# Tuning an antibody Fv against an archaeal HMA domain

The starting design was an antibody Fv lying across the β-sheet of an HMA domain-containing protein from a Euryarchaeota archaeon. Every structure and binding effect described here came from computed models of the complex, not from measurement.

Target: MTTEHVLEVVGMTCGGCSARLQRVFMEKSGIISAEVDHEHGRAIIHADDSVTAHDIMEIVQSTGFDVK

Starting Fv: VH: QVQLVQSGAEVKKPGSSVKVSCKASGGTLRYSSIGWVRQAPGQGLEWVGSVITIFDTTNYARKFQGRVTITADKSSNIAYMELTSLRFEDTAVYYCARKQYDEGPFGLERTTGLNIVWGQGTTVTVSS VL: QSALTQPPSASGSPGQSVTISCTGTYNDVKNFKLVSWYQQHAGKVPKLMIFEVSKRPSGVPDRFSGSKSGNTASLTVSGLQAEDEADYYCSSLESGRYRYVFGGGTKLTVL

Structure prediction before any mutation:
């Protein structure tokens, strides 16, 4: 089973920020897809059920952003 | 279970606009994604776009970017799809479909493949 | 126009098995974890038959099965019945984007 997560992400100021966060997500095991929108501060992540909401939050924070 | 009831058939001229509605009954659109899919006569399904209602997050298929606006009015439980600059090839049945989300600790969550409900479809005919 | 290619038609006799293919033009295997299959009878709304490549929603008979190999997903309908005559569409996310795409559809005829 997989889970779709919709998050509000703070700290993204440009398209380079969203591209970097998307790249970091796609490098992680268990992340199936990621769409990151810096203009609205949102990310939509499809992940294996083994990936928790806390794991996703930690990925966001590891890039220098935060989850609202 | 939530049901989606769409507005009635429309006949439009080329160059005009159409706005199709999709009303939820037996539930709320608050934690929903409302997607729109169309099907021209004798043709396949084509994804148009979607909105995540509580965040107003929209995603549109590339071919409709600039001509489509998808919105939701959470107070009335109605979602809308407006398509402008209509062409003959926009003649199709337009369906809305709803995904239900749950609140999670950091946003919205939904198990993939569950809780998808379709509207009955709205026929839009573009003719001169 | 579709990034997902399906054969336009397929056929089989009652009791036989038929496989319908869905081939992506993108090489991102991760995107093919979210392949869904929809059944649509004439004049009806589509019905989800398979999600996440191979999983069946409640109420879908186990004679409908899904699989993938590389960038090709397959729907297999075994023990073919007259009621299986319908159009079948695969669907997935566009590579690296939260945009859905449908295959062109396959008309399944039961002979």
């Amino acid at each position: 089973m997989t889970t779709e997560h919709v998050l509000e992400v703070v700290g993204m100021t440009c398209g380079g920020c969203s591209a970097r966060l998307q790249r970091v997500f796609m490098e992680k095991s268990g992340i199936i897809s990621a769409e990151v929108d810096h203009e609205h501060g949102r990310a939509i992540i499809h992940a294996d059920d083994s990936v928790t909401a806390h794991d996703i939050m930690e990925i966001v924070q590891s890039t220098g952003f935060d989850v609202k | 279970q939530v049901q989606l009831v769409q507005s009635g058939a429309e006949v439009k001229k080329p160059g005009s606009s159409v706005k199709v509605s999709c009303k939820a009954s037996g539930g709320t659109l608050r934690y929903s994604s409302i997607g729109w899919v169309r099907q021209a006569p004798g043709q396949g399904l084509e994804w148009v776009g979607s909105v995540i209602t509580i965040f107003d997050t929209t995603n549109y298929a590339r071919k409709f970017q600039g001509r489509v606006t998808i919105t939701a009015d959470k107070s009335s439980n109605i979602a809308y799809m407006e398509l402008t600059s209509l062409r003959f090839e926009d003649t199709a049945v337009y369906y809305c479909a709803r995904k239900q989300y749950d609140e999670g600790p950091f946003g919205l969550e939904r198990t993939t493949g569950l809780n998808i409900v379709w509207g009955q479809g709205t026929t839009v005919t573009v003719s001169s | 126009q579709s990034a997902l290619t399906q054969p336009p038609s397929a056929s089989g006799s009652p009791g036989q098995s038929v496989t319908i293919s869905c081939t992506g033009t993108y090489n991102d295997v991760k995107n093919f974890k979210l392949v869904s299959w929809y059944q649509q009878h004439a004049g009806k709304v589509p019905k989800l038959m398979i999600f996440e490549v191979s999983k069946r929603p409640s109420g879908v008979p186990d004679r409908f099965s899904g699989s993938k190999s590389g960038n090709t997903a397959s729907l297999t309908v075994s023990g073919l019945q007259a009621e299986d005559e319908a159009d079948y569409y695969c669907s997935s996310l566009e590579s690296g984007r939260y945009r859905y795409v449908f295959g062109g559809g396959t008309k399944l005829t039961v002979l």

HC and LC mark the binder's heavy and light chains, each numbered sequentially rather than by an antibody scheme.

CDR-H3 ran alongside the target's first strand, with HC Leu108, Arg110 and Thr112 pairing backbone to backbone with target Val6, Glu4 and Thr2. HC Pro105 and Phe106 reached a helix around target Ala53. CDR-H2 covered target Val6, Arg42 and Ile44 on the sheet, while the light chain met the target's N-terminus and its surface around Ile32 and His46. This design was the first reference for comparison.

## Variant 1: HC Y101G

HC Tyr101 in CDR-H3 hydrogen-bonded to target Glu4 and rested against both it and Val6. With glycine there, predicted affinity fell. The Fv adopted a different pose, in which HC Gly101 only grazed target Thr52. The ring had probably helped fix the loop on the strand, so the tyrosine stayed.

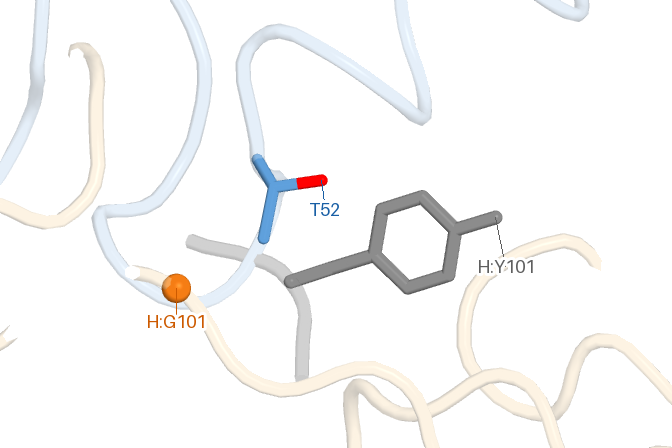
HC Y101G near target Thr52, with the old binder overlaid on the new pose (old residue gray, new orange, target blue). Dashes in these pictures mark polar contacts in a single prediction; only those that persist from model to model count as bonds in the text.

## Variant 2: HC R110K

HC Arg110 in CDR-H3 paired with target Glu4 through its backbone. Lysine kept the charge, but predicted affinity was far lower, and no reliable pose emerged. A backbone contact does not explain this; arginine's guanidinium group may have supported the loop's shape.

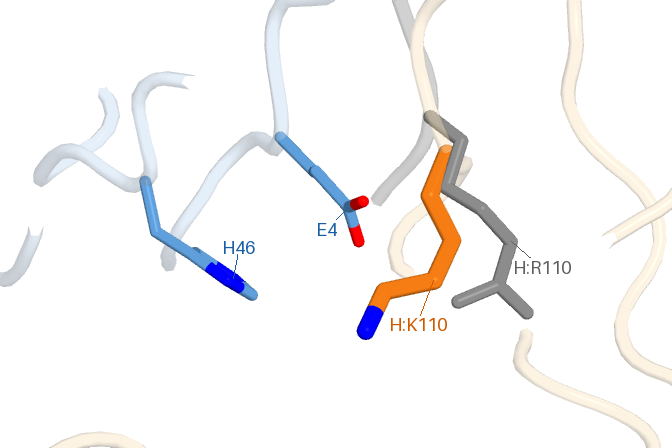
HC R110K with target Glu4 and His46.

## Variant 3: HC F55Q

In CDR-H2, HC Phe55 lay against target Val6, Glu8 and Arg42, and its backbone hydrogen-bonded to that arginine. Glutamine was expected to reduce affinity greatly. The binder could not be placed with confidence, perhaps because a flexible amide is a poor cover for valine and the aliphatic stems of charged residues.

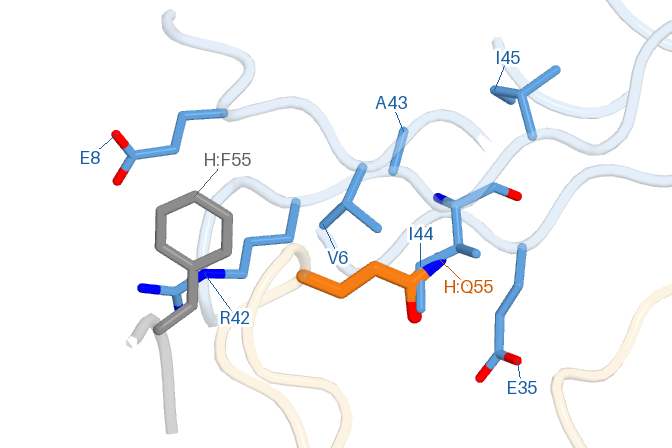
HC F55Q overlaid on the reference pose, near target Val6, Glu8, Arg42 and Ile44.

## Variant 4: HC Y101H

Histidine put a smaller, more polar ring where HC Tyr101 met target Glu4 and Val6. Predicted affinity fell sharply, and the docking became uncertain. A ring alone seemed insufficient, possibly because histidine lacks the reach of tyrosine's hydroxyl.

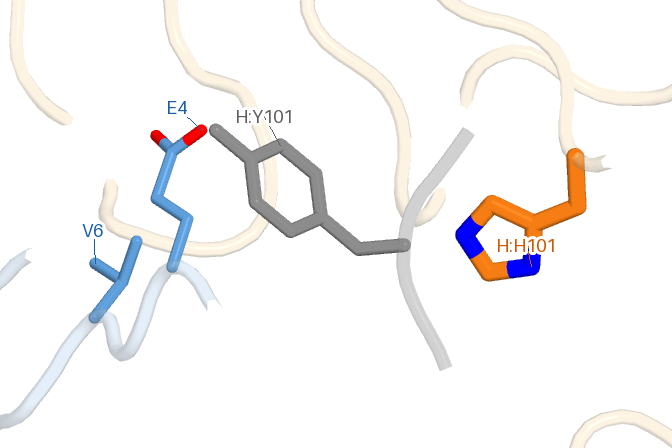
HC Y101H on the reference pose, with target Glu4 and Val6.

## Variant 5: LC G96E

LC Gly96 in CDR-L3 made a backbone hydrogen bond to Gln22 on a target helix. The glutamate variant had much lower predicted affinity and no dependable pose. Glycine allows backbone angles and close approaches that other residues resist, and the loop may have needed either.

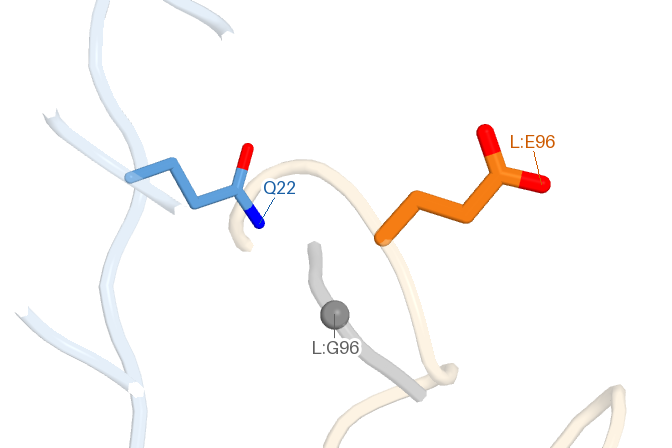
LC G96E on the reference pose, beside target Gln22.

## Variant 6: HC E109R and LC K55R

HC Glu109 in CDR-H3 leaned on target His5, and LC Lys55 in CDR-L2 on target Met1. Changing both to arginine lowered predicted affinity.

LC Arg55 still met target Met1, and HC Arg109 paired with the backbone of target Val6. However, HC Leu108 lost its packing against that valine, and HC Thr112 lost its backbone pairing and a further hydrogen bond with target Thr2. This suggested disturbed strand pairing, though neither mutation was tested alone.

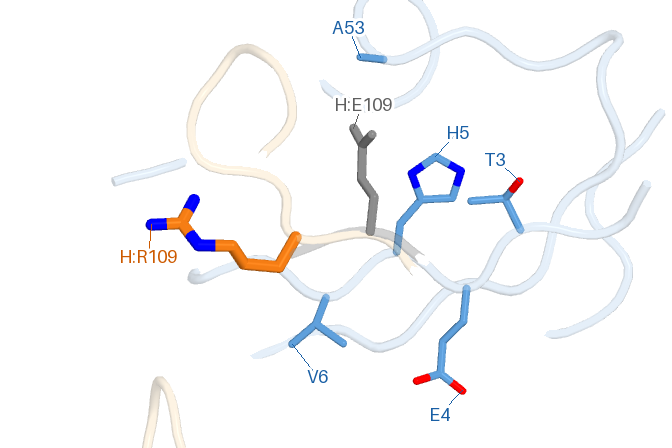
HC E109R with target Thr3 through Val6 and Ala53.

## Variant 7: HC F55Y

This mutation added a hydroxyl to the HC Phe55 ring that covered target Val6, Glu8 and Arg42. Predicted affinity rose, and the variant became the reference.

HC Tyr55 kept the same partners and the backbone hydrogen bond to target Arg42. Elsewhere, LC Lys30 gained packing against target Met26. Tyrosine plausibly suited a patch with a nonpolar centre and a charged rim, although no new hydrogen bond appeared to account for the gain.

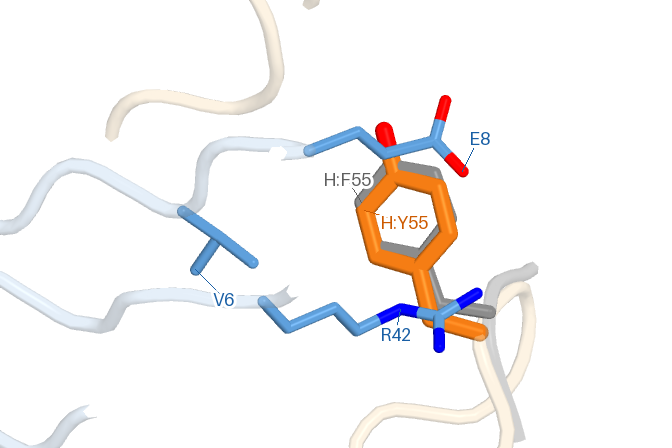
HC F55Y with target Val6, Glu8 and Arg42.

## Variant 8: HC Y55I

Isoleucine replaced the new HC Tyr55 over target Val6, Glu8 and Arg42. Predicted affinity dropped far below the reference. HC Ile55 still touched target Val6 and Glu8 but neither packed against nor bonded to Arg42, and LC Lys30 lost its packing with target Met26. Hydrophobicity alone apparently could not replace a flat ring beside the arginine.

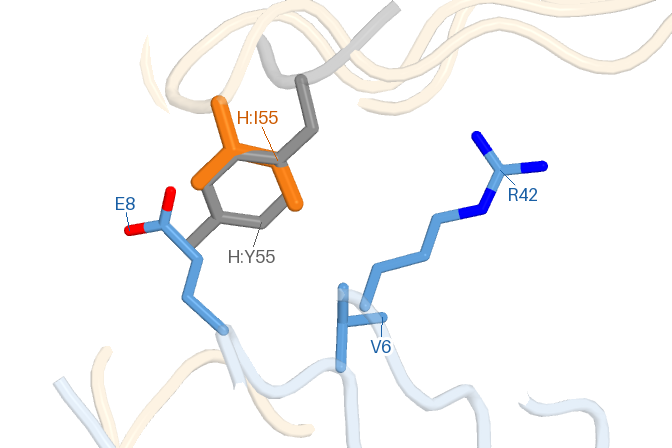
HC Y55I with target Val6, Glu8 and Arg42.

## Variant 9: HC Y55W and LC E52I

HC Tyr55 sat by target Arg42, while LC Glu52 in CDR-L2 touched target Met1 and hydrogen-bonded to the side chain and backbone of Thr2. Together, the mutations were expected to reduce affinity severely. No convincing complex formed in the model. Tryptophan may have been too bulky, and isoleucine's side chain cannot accept hydrogen bonds, but their effects could not be separated.

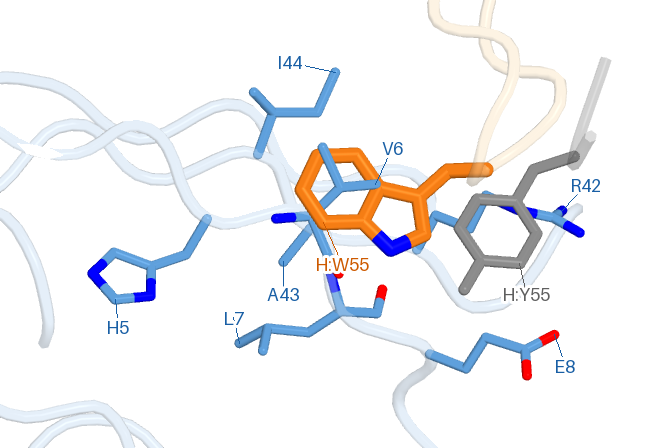
HC Y55W on the reference pose, near target Val6, Glu8, Arg42 and Ile44.

## Variant 10: HC P105K and HC R110H

Within CDR-H3, HC Pro105 rested on target Ala53, and HC Arg110 both paired with and lay against target Glu4 in this reference. Predicted affinity was much lower for the double mutant.

HC Lys105 found no consistent partner, and HC His110 kept only the backbone bond. LC Lys30 and Lys55 also stopped packing against target Met26 and Met1, respectively. Losing proline's rigidity, arginine's long side chain, or both could have been responsible.

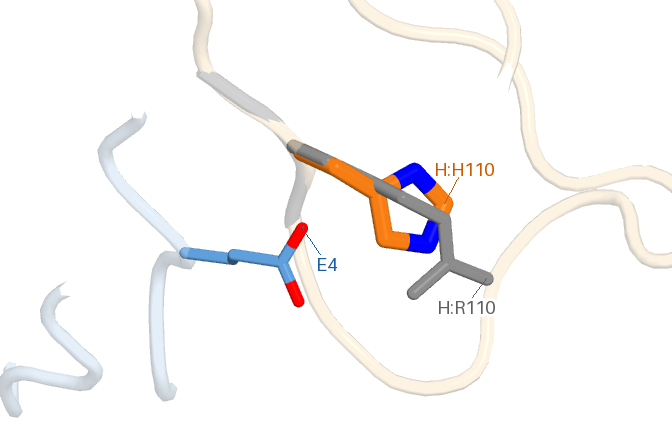
HC R110H beside target Glu4.

## Variant 11: HC Y55R

Arginine took the place of the HC Tyr55 ring on target Val6, Glu8 and Arg42. Predicted affinity fell steeply, leaving the pose unresolved. Any attraction to target Glu8 was presumably outweighed by losing the ring or by placing a positive charge near target Arg42.

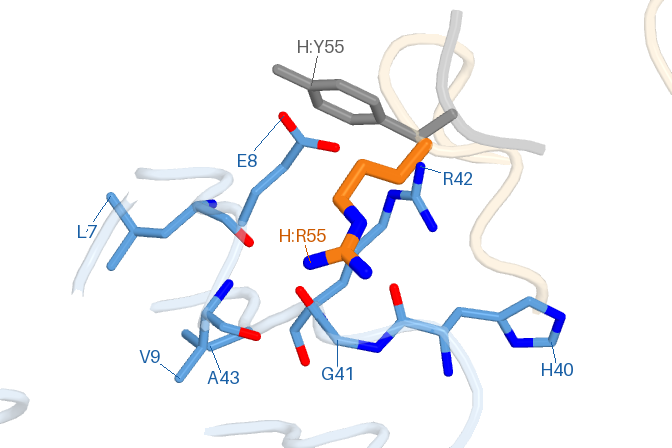
HC Y55R on the reference pose, near target Glu8, His40 and Arg42.

## Variant 12: HC R110Q and LC R97L

HC Arg110 lay along target Glu4, whereas LC Arg97 in CDR-L3 only brushed target Gln22, Ser33 and Glu35. Replacing both gave far lower predicted affinity.

HC Gln110 retained the backbone bond to target Glu4 without the packing, LC Leu97 skimmed target Ser33, and LC Lys30 no longer rested against target Met26. Removing positive charges near the target's glutamates may have hurt, though the earlier lysine result suggested that HC position 110 needed more than charge.

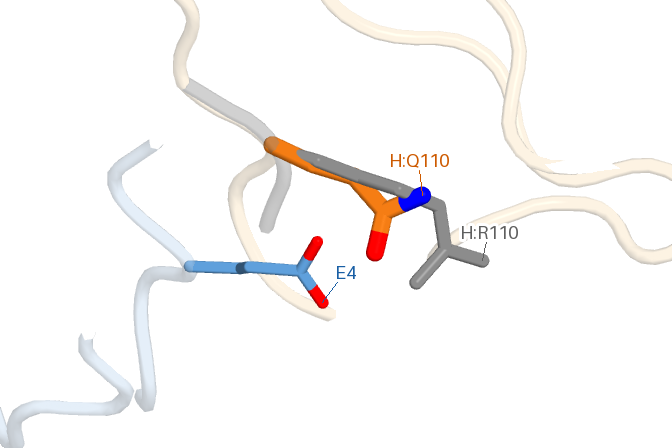
HC R110Q beside target Glu4.

## Variant 13: HC E109D and LC E52W

HC Glu109 contacted target Thr3 and His5, and LC Glu52 held target Met1 and Thr2. This pair caused a large fall in predicted affinity, with no trustworthy pose. Aspartate has a shorter reach, while tryptophan puts bulk in place of a hydrogen-bonding carboxylate; either could have unsettled the strand contacts.

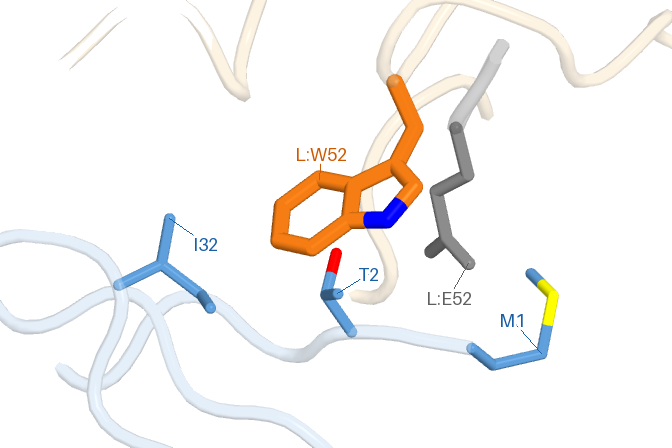
LC E52W with target Met1, Thr2 and Ile32.

## Variant 14: HC I52L

HC Ile52 in CDR-H2 bridged target Val6 and Ile44. Its isomer leucine was expected to reduce affinity. HC Leu52 reached only the valine, and LC Lys30 lost both its packing with target Met26 and its bond to the backbone of target Ile31. Isoleucine's β-branch probably fitted better across the neighbouring strands.

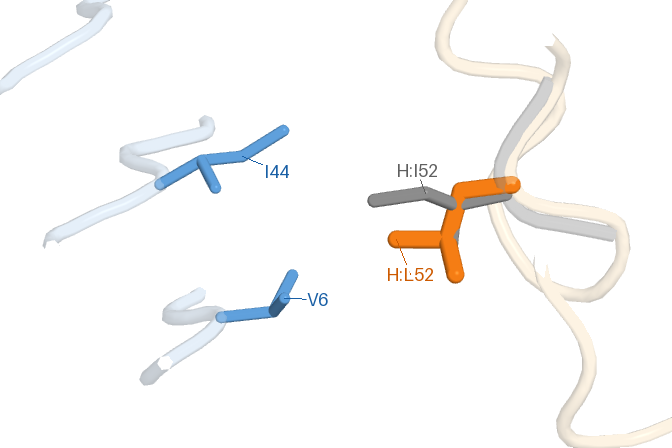
HC I52L with target Val6 and Ile44.

## Variant 15: HC N59L and HC Y101M

HC Asn59 in CDR-H2 made only glancing contact with target Glu35 and Ile44, while HC Tyr101 engaged target Glu4 and Val6. Predicted affinity was far lower, and the model settled on no clear arrangement. Methionine's lack of a hydroxyl for target Glu4 fitted the earlier losses at this position, but the leucine may also have contributed.

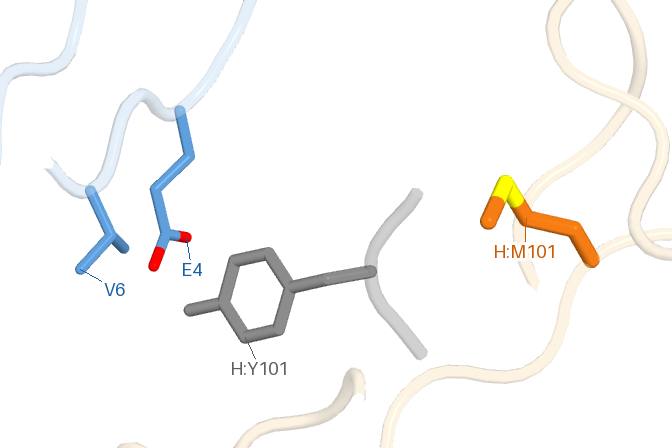
HC Y101M on the reference pose, with target Glu4 and Val6.

## Variant 16: HC Y101K and HC R110Y

HC Tyr101 and Arg110 both contacted target Glu4, and these mutations effectively swapped the ring and the positive charge. Predicted affinity fell heavily. Without a reliable pose, the reason stayed tentative: the placement of each group seemed to matter more than the loop's overall composition.

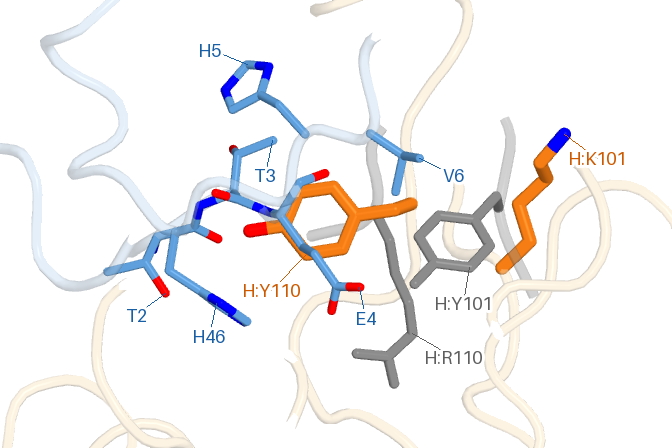
HC Y101K and R110Y on the reference pose, with target Thr2 through Val6 and His46.

## Variant 17: HC T112S and LC K30R

HC Thr112 in CDR-H3 paired with the backbone of target Thr2 and also bonded to its side chain. LC Lys30 in CDR-L1 hydrogen-bonded to the backbones of target Met26 and Ile31 and lay against Met26 and Ile32. Predicted affinity was higher, and both mutations entered the reference.

HC Ser112 kept the threonine's bonds and added another to the backbone of target Thr2. LC Arg30 merely grazed target Met26 and Ile32. The light chain also lost the LC Lys33 salt bridge to target Asp48, LC Leu93 packing against target His46, and the LC Gly96 bond to target Gln22. The smaller serine may have let the strands settle together, but the contacts did not fully explain the gain, and neither mutation could be credited alone.

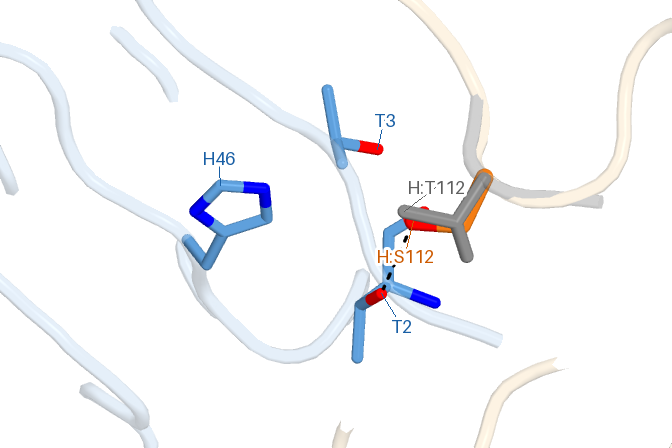
HC T112S with target Thr2, Thr3 and His46.

## Variant 18: HC T53V and LC N31S

HC Thr53 in CDR-H2 had no persistent target contact, and LC Asn31 in CDR-L1 lightly touched target Ile32 and Ser33. Predicted affinity was essentially unchanged, so the reference stood.

Neither new residue engaged the target consistently. LC Lys33 regained its salt bridge to target Asp48 and LC Leu93 its contact with target His46, while HC Lys99 lost a salt bridge to target Glu4. These shifts may have offset one another.

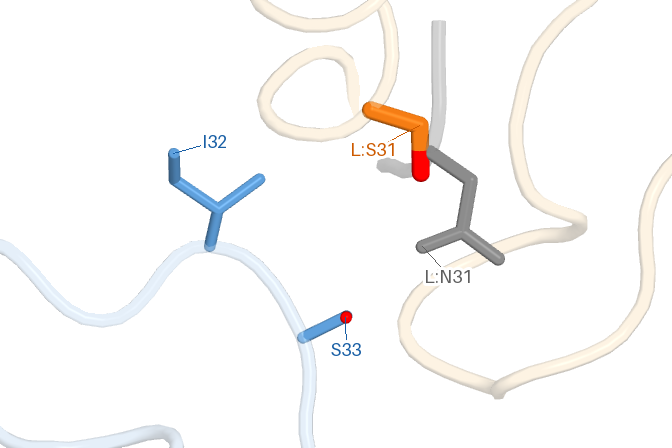
LC N31S near target Ile32 and Ser33.

## The final design: HC F55Y, HC T112S and LC K30R

Variant 17 was the best overall. Its predicted affinity was far higher than the starting design's, although the interface was modelled with only moderate confidence.

Final Fv: VH: QVQLVQSGAEVKKPGSSVKVSCKASGGTLRYSSIGWVRQAPGQGLEWVGSVITIYDTTNYARKFQGRVTITADKSSNIAYMELTSLRFEDTAVYYCARKQYDEGPFGLERTSGLNIVWGQGTTVTVSS VL: QSALTQPPSASGSPGQSVTISCTGTYNDVRNFKLVSWYQQHAGKVPKLMIFEVSKRPSGVPDRFSGSKSGNTASLTVSGLQAEDEADYYCSSLESGRYRYVFGGGTKLTVL

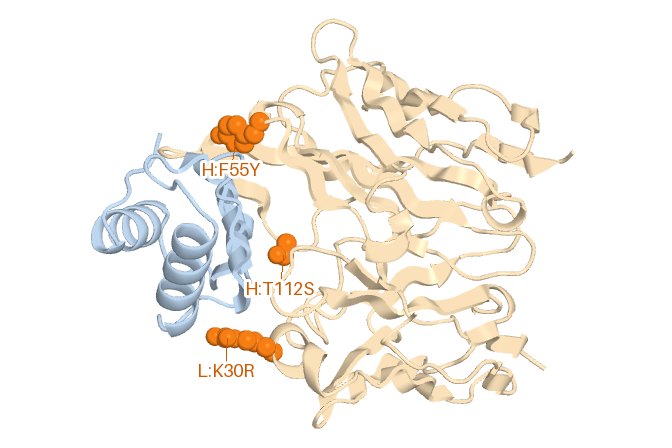
The whole final complex, with the target pale blue, the binder pale orange and the side chains that differ from the start as orange spheres.

## What this target wanted from a binder

The predictions favored a CDR-H3 that paired with the target's first strand through HC positions 108, 110 and 112, with a small hydroxyl side chain at 112. Around target Glu4 they favored HC Tyr101 and Arg110, joined in the final model by a salt bridge from HC Lys99. Nonpolar HC Pro105 and Phe106 covered the helical patch at target Ala53 and Met57.

On the sheet, the preferred residues were β-branched isoleucine at HC 52, spanning target Val6 and Ile44, and a six-membered aromatic ring, ideally tyrosine, at HC 55 beside target Arg42. The carboxylate of LC Glu52 held target Thr2, though it was only changed alongside other mutations. LC Tyr98, never varied, linked target Glu4, Glu35 and Ile44.

The predictions disfavored replacing HC Tyr101 or Arg110, removing the ring at HC 55, and putting glutamate at LC 96. Even conservative swaps such as HC R110K and I52L lowered predicted affinity. The predicted gains came from modest changes that preserved both the strand pairing and the aromatic cover on the sheet.